Nanobody variants against the endoribonuclease YoeB

The nanobody covers a surface of the bacterial endoribonuclease YoeB made of several strands, the edge of a helix and neighbouring loops, including the end of the chain. Aromatic and aliphatic side chains lie there among polar and charged ones.

Target sequence: MNKIFSDVAWQHYLYWQSEDKKILKKVNELLRDIDRNGNEGLGKPEPLKNELSGYWSRRITDVHRLIYSIDNDNIYIASCRGHY

Starting nanobody: EVQLVESGGGLVQPGGSLTLSCAASGSIGIIDTQAWYRQAPGKKRELVAGIKIFGDTVYADSVKGRFTISRDNAKNSVYLQMNSLRAEDTAVYYCAVVTISPTIERHWGQGTLVTVSS

All structures here are computed, and the effect of each edit is inferred from a model's assessment of the interface, not measured. Residues are numbered sequentially along each chain, not by an antibody scheme. Edits are always to the nanobody, whose binding loops are CDR1, CDR2 and CDR3. Each variant is made from, and compared with, the best design so far, called the reference.

What happens with Ile30Phe in CDR1 and Pro102Leu in CDR3?

Result: The modelled interaction gets stronger, and both edits enter the reference. Phe30 rests against target Val8 as isoleucine did, while Leu102, like the proline, only grazes target His83. These similar contacts do not explain the gain, and neither edit can be credited alone.

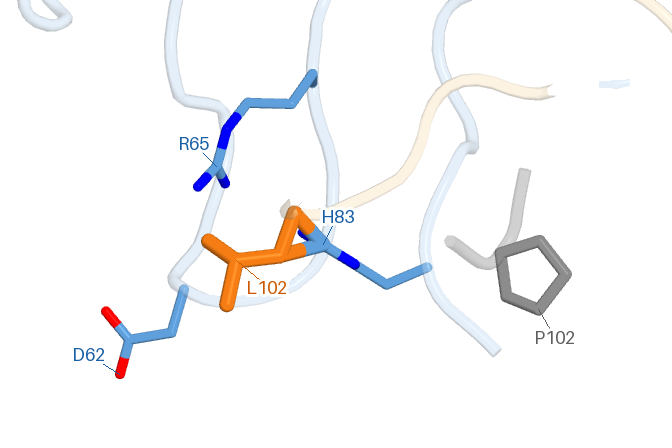
Pro102Leu near target Asp62, Arg65 and His83, with the old side chain gray, the new one orange and target residues blue. These views use one predicted model apiece and draw its polar contacts as dashes; the text goes by what most predictions agree on, which may be fewer bonds.

How does Val58Leu in CDR2 fare?

Result: It is predicted to be harmful and is dropped. Valine skims target Asn50, Glu51 and Ser53. The longer leucine presses against Glu51, while binder Thr33 and Leu47 lose contact with that glutamate, suggesting that the added bulk disturbs the fit around it.

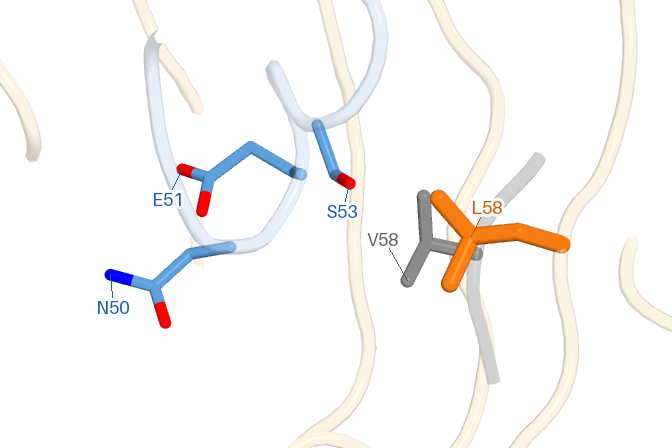
Val58Leu beside target Asn50, Glu51 and Ser53.

What about Asp32Gly in CDR1 with Thr99Asn and Ile100Pro in CDR3?

Result: The modelled interaction gets much weaker, so the reference stands. None of the original residues touches the target consistently, yet the variant cannot be placed reliably. Glycine loosens a backbone and proline restricts it, so altered loop shapes are a possible cause.

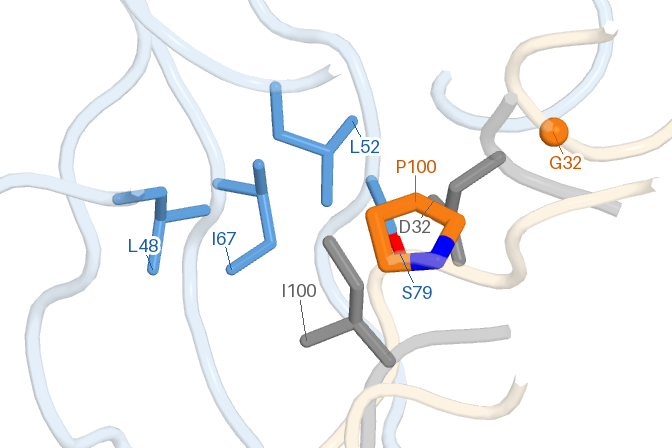
Ile100Pro and Asp32Gly with target Leu48, Leu52, Ile67 and Ser79.

What do Val98Leu and Arg106Gly do in CDR3?

Result: The pair is predicted to be very harmful and is not kept. In the reference, Val98 lies against target Glu51 and Leu52, and Arg106 forms a salt bridge with Glu51. The variant has no dependable bound arrangement. Losing the charge pair is a plausible reason, though the larger leucine may contribute.

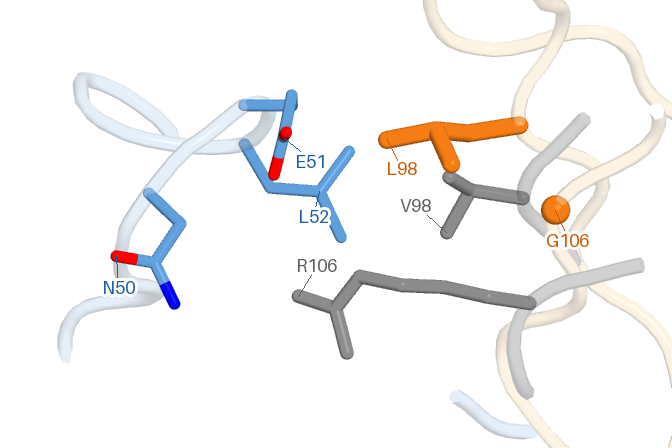
Val98Leu and Arg106Gly near target Asn50, Glu51 and Leu52.

What is the effect of Phe54Glu in CDR2?

Result: A far weaker modelled interaction leaves the reference unchanged. The phenylalanine covers target Ile4, Phe5, Ser6, Tyr76, Ile77 and Ala78. With glutamate, the nanobody's position becomes uncertain, probably because a charged group is costly to bury on this largely nonpolar patch and cannot replace the ring's broad contact.

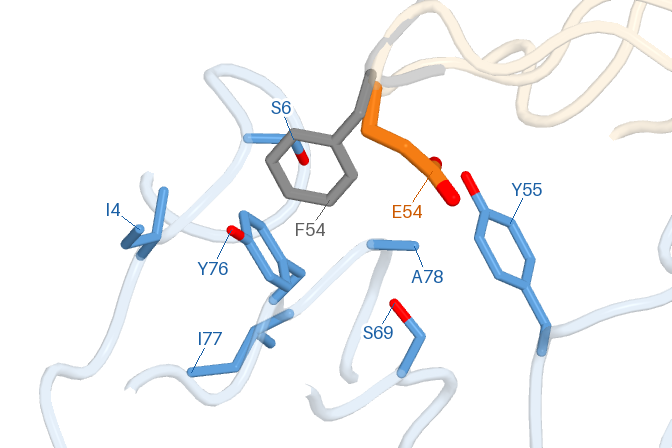
Phe54Glu among target Ile4, Ser6, Tyr76, Ile77 and Ala78.

How does Ile53Tyr in CDR2 combine with Val98His and Ile100Gln in CDR3?

Result: Together they are predicted to be harmless but no improvement, and are not carried forward. Tyr53 keeps the contact with target Ser6 and adds a hydrogen bond to the backbone of target Asp7. His98 stays on target Glu51 but trades Leu52 for Tyr84. Gln100, where isoleucine had no steady contact, touches target Val8 and hydrogen bonds to His12 and the Arg81 backbone. Extra polar contacts may only repay the cost of taking those groups out of water.

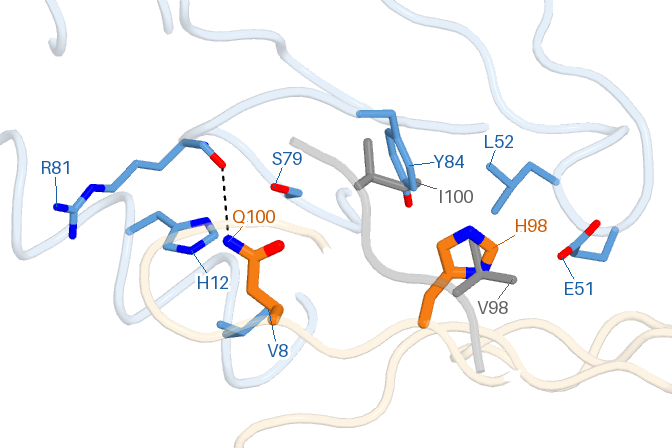
Ile100Gln and Val98His with target Val8, His12, Glu51, Arg81 and Tyr84.

What follows from Asp32Gly in CDR1 with Leu102Lys in CDR3?

Result: The modelled interaction weakens sharply, and both edits are discarded. Asp32 has no steady partner in the reference and Leu102 only brushes target His83, so lost contacts hardly explain why the variant cannot be placed with confidence. Both variants containing Asp32Gly behave this way, which casts suspicion on it without isolating it.

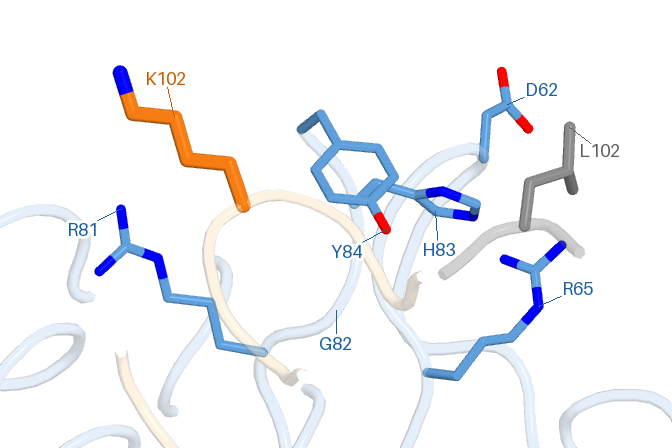
Leu102Lys near target Asp62, Arg65, Arg81 and His83.

How do Thr33Tyr in CDR1 and Lys52Ile in CDR2 fare?

Result: They are predicted to be very harmful, and the reference holds. Binder Thr33 sits against target Glu51 and Leu52, while binder Lys52 lies along target Leu52 and Tyr55 and hydrogen bonds to the Ser53 backbone. No trustworthy complex emerges for the variant. Tyrosine may crowd the site, and isoleucine cannot supply lysine's hydrogen bond, but the effects are not separated.

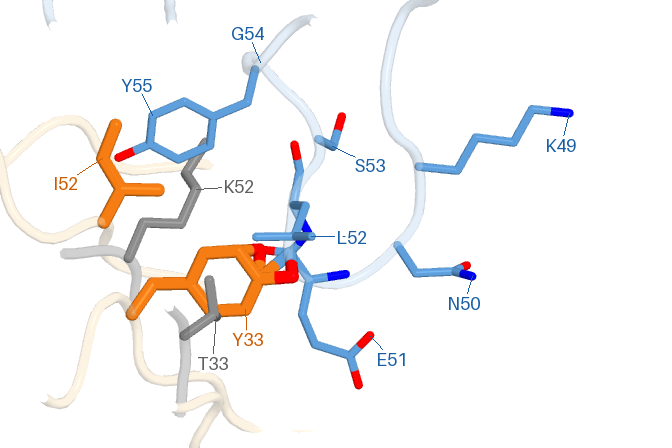
Lys52Ile and Thr33Tyr beside target Glu51, Leu52, Ser53 and Tyr55.

What comes of Phe30Ser in CDR1 with Lys52Tyr and Asp56Phe in CDR2?

Result: The combination is predicted to be helpful and becomes the reference. Ser30 retains only a light touch on target Val8. Tyr52 keeps lysine's partners and adds hydrogen bonds to the backbone of target Glu51 and Gly54. Phe56 meets target Tyr76, where aspartate had no steady contact, plausibly extending the nonpolar interface. Binder Ser101 and Leu102 also gain backbone hydrogen bonds to target His12 and His83. This variant alone cannot apportion the credit.

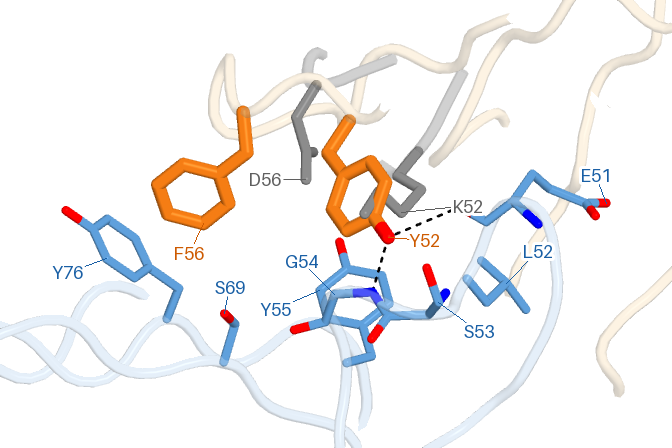
Lys52Tyr and Asp56Phe with target Glu51, Ser53, Gly54, Tyr55 and Tyr76.

What about Asp32Val in CDR1 and Val98Gln in CDR3?

Result: The modelled interaction gets far weaker, and neither is kept. In this reference Asp32 hydrogen bonds to target Tyr55, which a valine side chain cannot do. Glutamine brings a longer, polar group to where Val98 meets target Glu51 and Leu52. Either could matter, but the variant's placement is too uncertain to tell.

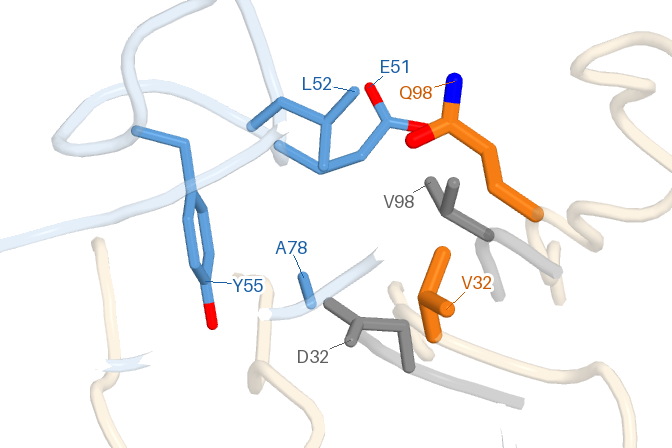
Val98Gln and Asp32Val near target Glu51, Leu52, Tyr55 and Ala78.

What happens with Tyr52Leu and Phe56Ser in CDR2 plus Ser101Gly in CDR3?

Result: This set is predicted to be very harmful and is dropped. The new leucine still touches target Leu52 and Tyr55 but lacks tyrosine's hydrogen bonds. Ser56 no longer reaches target Tyr76, and Gly101 loses the backbone hydrogen bond to target His12. Any of these losses could contribute.

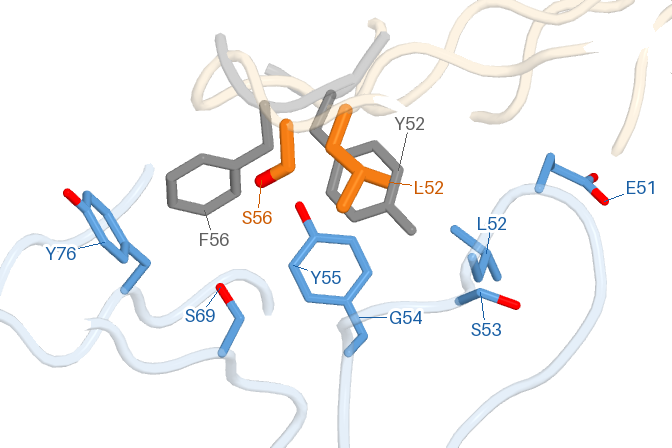
Tyr52Leu and Phe56Ser with target Leu52, Tyr55 and Tyr76.

What do Thr33Asn in CDR1 and Ser101Thr in CDR3 change?

Result: They make the modelled interaction much weaker, so the reference stays. Thr101 preserves the backbone hydrogen bond to target His12. Asn33, however, only grazes target Glu51, where threonine fitted against both Glu51 and Leu52, and binder Ala35 and Leu47 also leave the glutamate. That points toward position 33 without proving it.

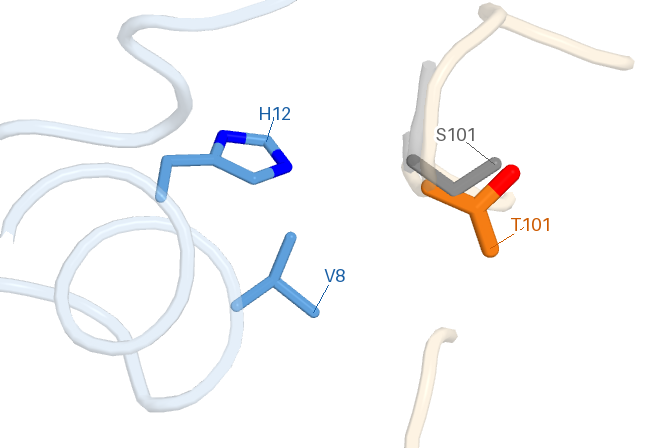
Ser101Thr beside target Val8 and His12.

How does Ile53Trp in CDR2 fare?

Result: The modelled interaction is about the same, and isoleucine stays. Beyond isoleucine's contact with target Ser6, tryptophan reaches Ile4, Phe5 and Tyr76 and hydrogen bonds to Tyr55. Meanwhile binder Phe54 loses target Ile4, Ser6 and Ile77, so the two rings appear to compete for one patch.

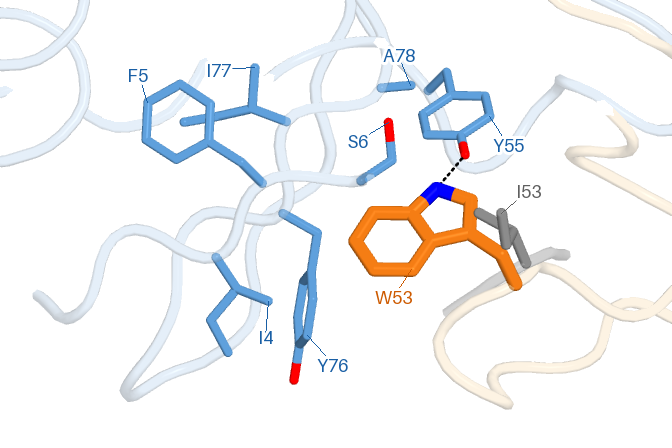
Ile53Trp among target Ile4, Phe5, Ser6, Tyr55 and Tyr76.

What follows from Asp32Leu in CDR1 with Thr103Asn and Ile104Leu in CDR3?

Result: The edits are predicted to be harmful together and are set aside. Leu32 touches target Leu52 and Tyr55 but gives up aspartate's hydrogen bond. Asn103, like threonine, just brushes target His83. Leu104 keeps target Tyr84 while losing Leu52 and Ile67. Binder Tyr52 also loses hydrogen bonds, so the added nonpolar contact may not cover the losses.

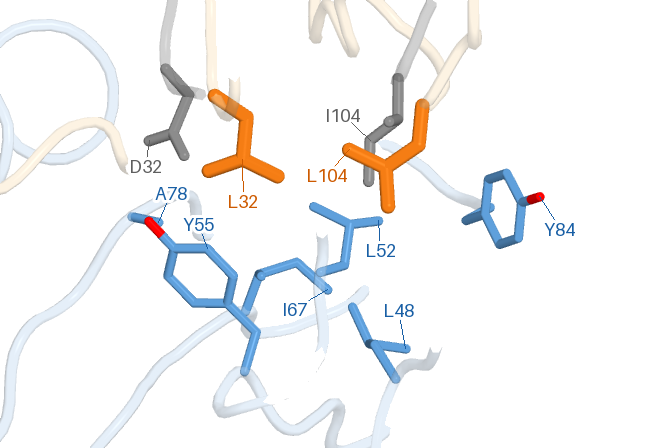
Ile104Leu and Asp32Leu with target Leu52, Tyr55, Ile67 and Tyr84.

What is the effect of Tyr52Lys in CDR2?

Result: The modelled interaction gets much stronger, and the starting lysine returns to the reference. It hydrogen bonds to the backbone of target Glu51 and Ser53 and lies along Leu52 and Tyr55, without tyrosine's contacts to Gly54. The contacts alone do not explain the gain, although a slimmer, positive side chain may suit this loop and its glutamate. The earlier gain that included Lys52Tyr therefore probably came from one or both accompanying edits.

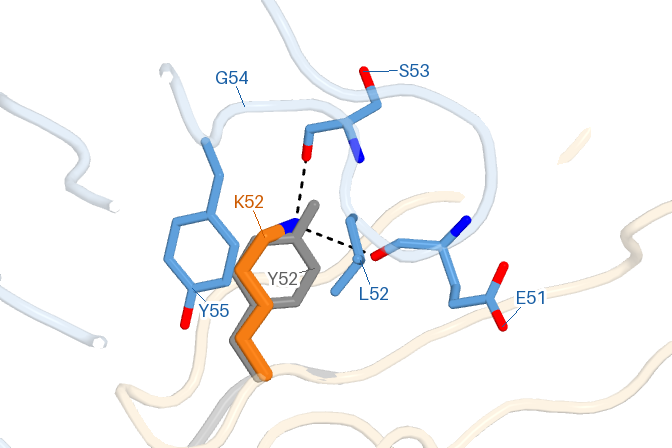
Tyr52Lys beside target Glu51, Leu52, Ser53, Gly54 and Tyr55.

What about Lys52Val in CDR2 with Leu102Thr in CDR3?

Result: The pair is predicted to be harmless, with no gain, and the reference is retained. Of lysine's partners, Val52 keeps only target Tyr55. Thr102 stays against target Arg81 but loses the backbone hydrogen bond with His83, while binder Phe56 picks up target Ser69. At least in this combination, charge and hydrogen bonding at position 52 seem dispensable, so tyrosine's drawback may be its bulk.

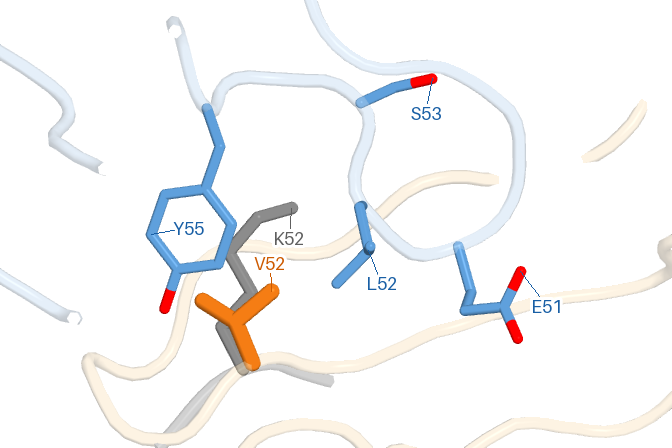
Lys52Val near target Glu51, Leu52, Ser53 and Tyr55.

What does Arg106Asn do in CDR3?

Result: It is predicted to be very harmful, and arginine stays. Asparagine touches and hydrogen bonds to target Glu51, but the salt bridge is gone, and binder Thr33 and Ala35 lose their contacts with the glutamate. A short neutral partner appears to be a poor substitute for a long positive one.

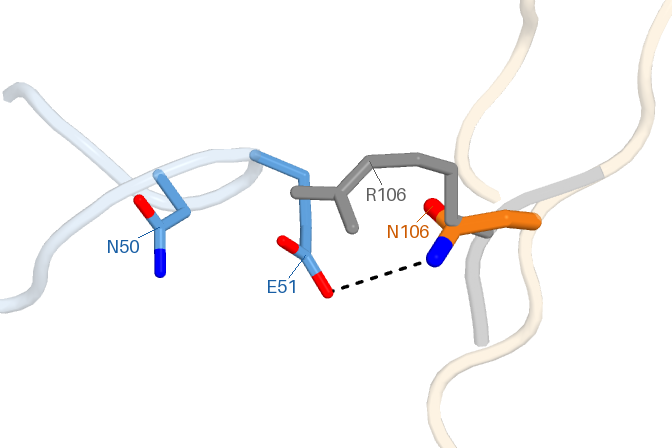
Arg106Asn beside target Asn50 and Glu51.

The best design overall is the reference produced by Tyr52Lys. It differs from the start by Ile30Ser, Asp56Phe and Pro102Leu, and its confidently modelled interaction is predicted to be far stronger.

Final nanobody: EVQLVESGGGLVQPGGSLTLSCAASGSIGSIDTQAWYRQAPGKKRELVAGIKIFGFTVYADSVKGRFTISRDNAKNSVYLQMNSLRAEDTAVYYCAVVTISLTIERHWGQGTLVTVSS

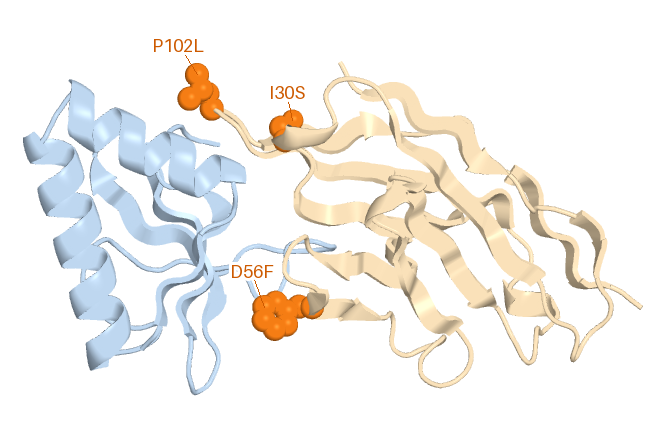
The final complex, with the target pale blue, the nanobody pale orange and side chains that differ from the start as orange spheres.

The predictions favor a binder that surrounds target Glu51 and covers the nonpolar strand patch. At the glutamate, they favor the positive charge of binder Arg106, with compact Thr33, Val58 and Val98 nearby. The unedited framework residues Ala35, Tyr37 and Leu47 complete that site, with Tyr37 giving a hydrogen bond. On the patch they favor the ring of binder Phe54, and probably Phe56 against target Tyr76, although that edit is never isolated.

Elsewhere on the binder, they favor lysine over tyrosine at 52, with valine tolerated in one combination. Asp32, which hydrogen bonds to target Tyr55, seems worth keeping, since every variant replacing it fares worse, though always alongside other edits. Binder Leu102 and Ile104 provide nonpolar side chains against target Arg81 and Tyr84. The predictions argue against a negative charge at 54, loss of the positive charge at 106 and extra bulk at 58 or, less certainly, 33. Larger rings at 53 add contacts without a predicted benefit.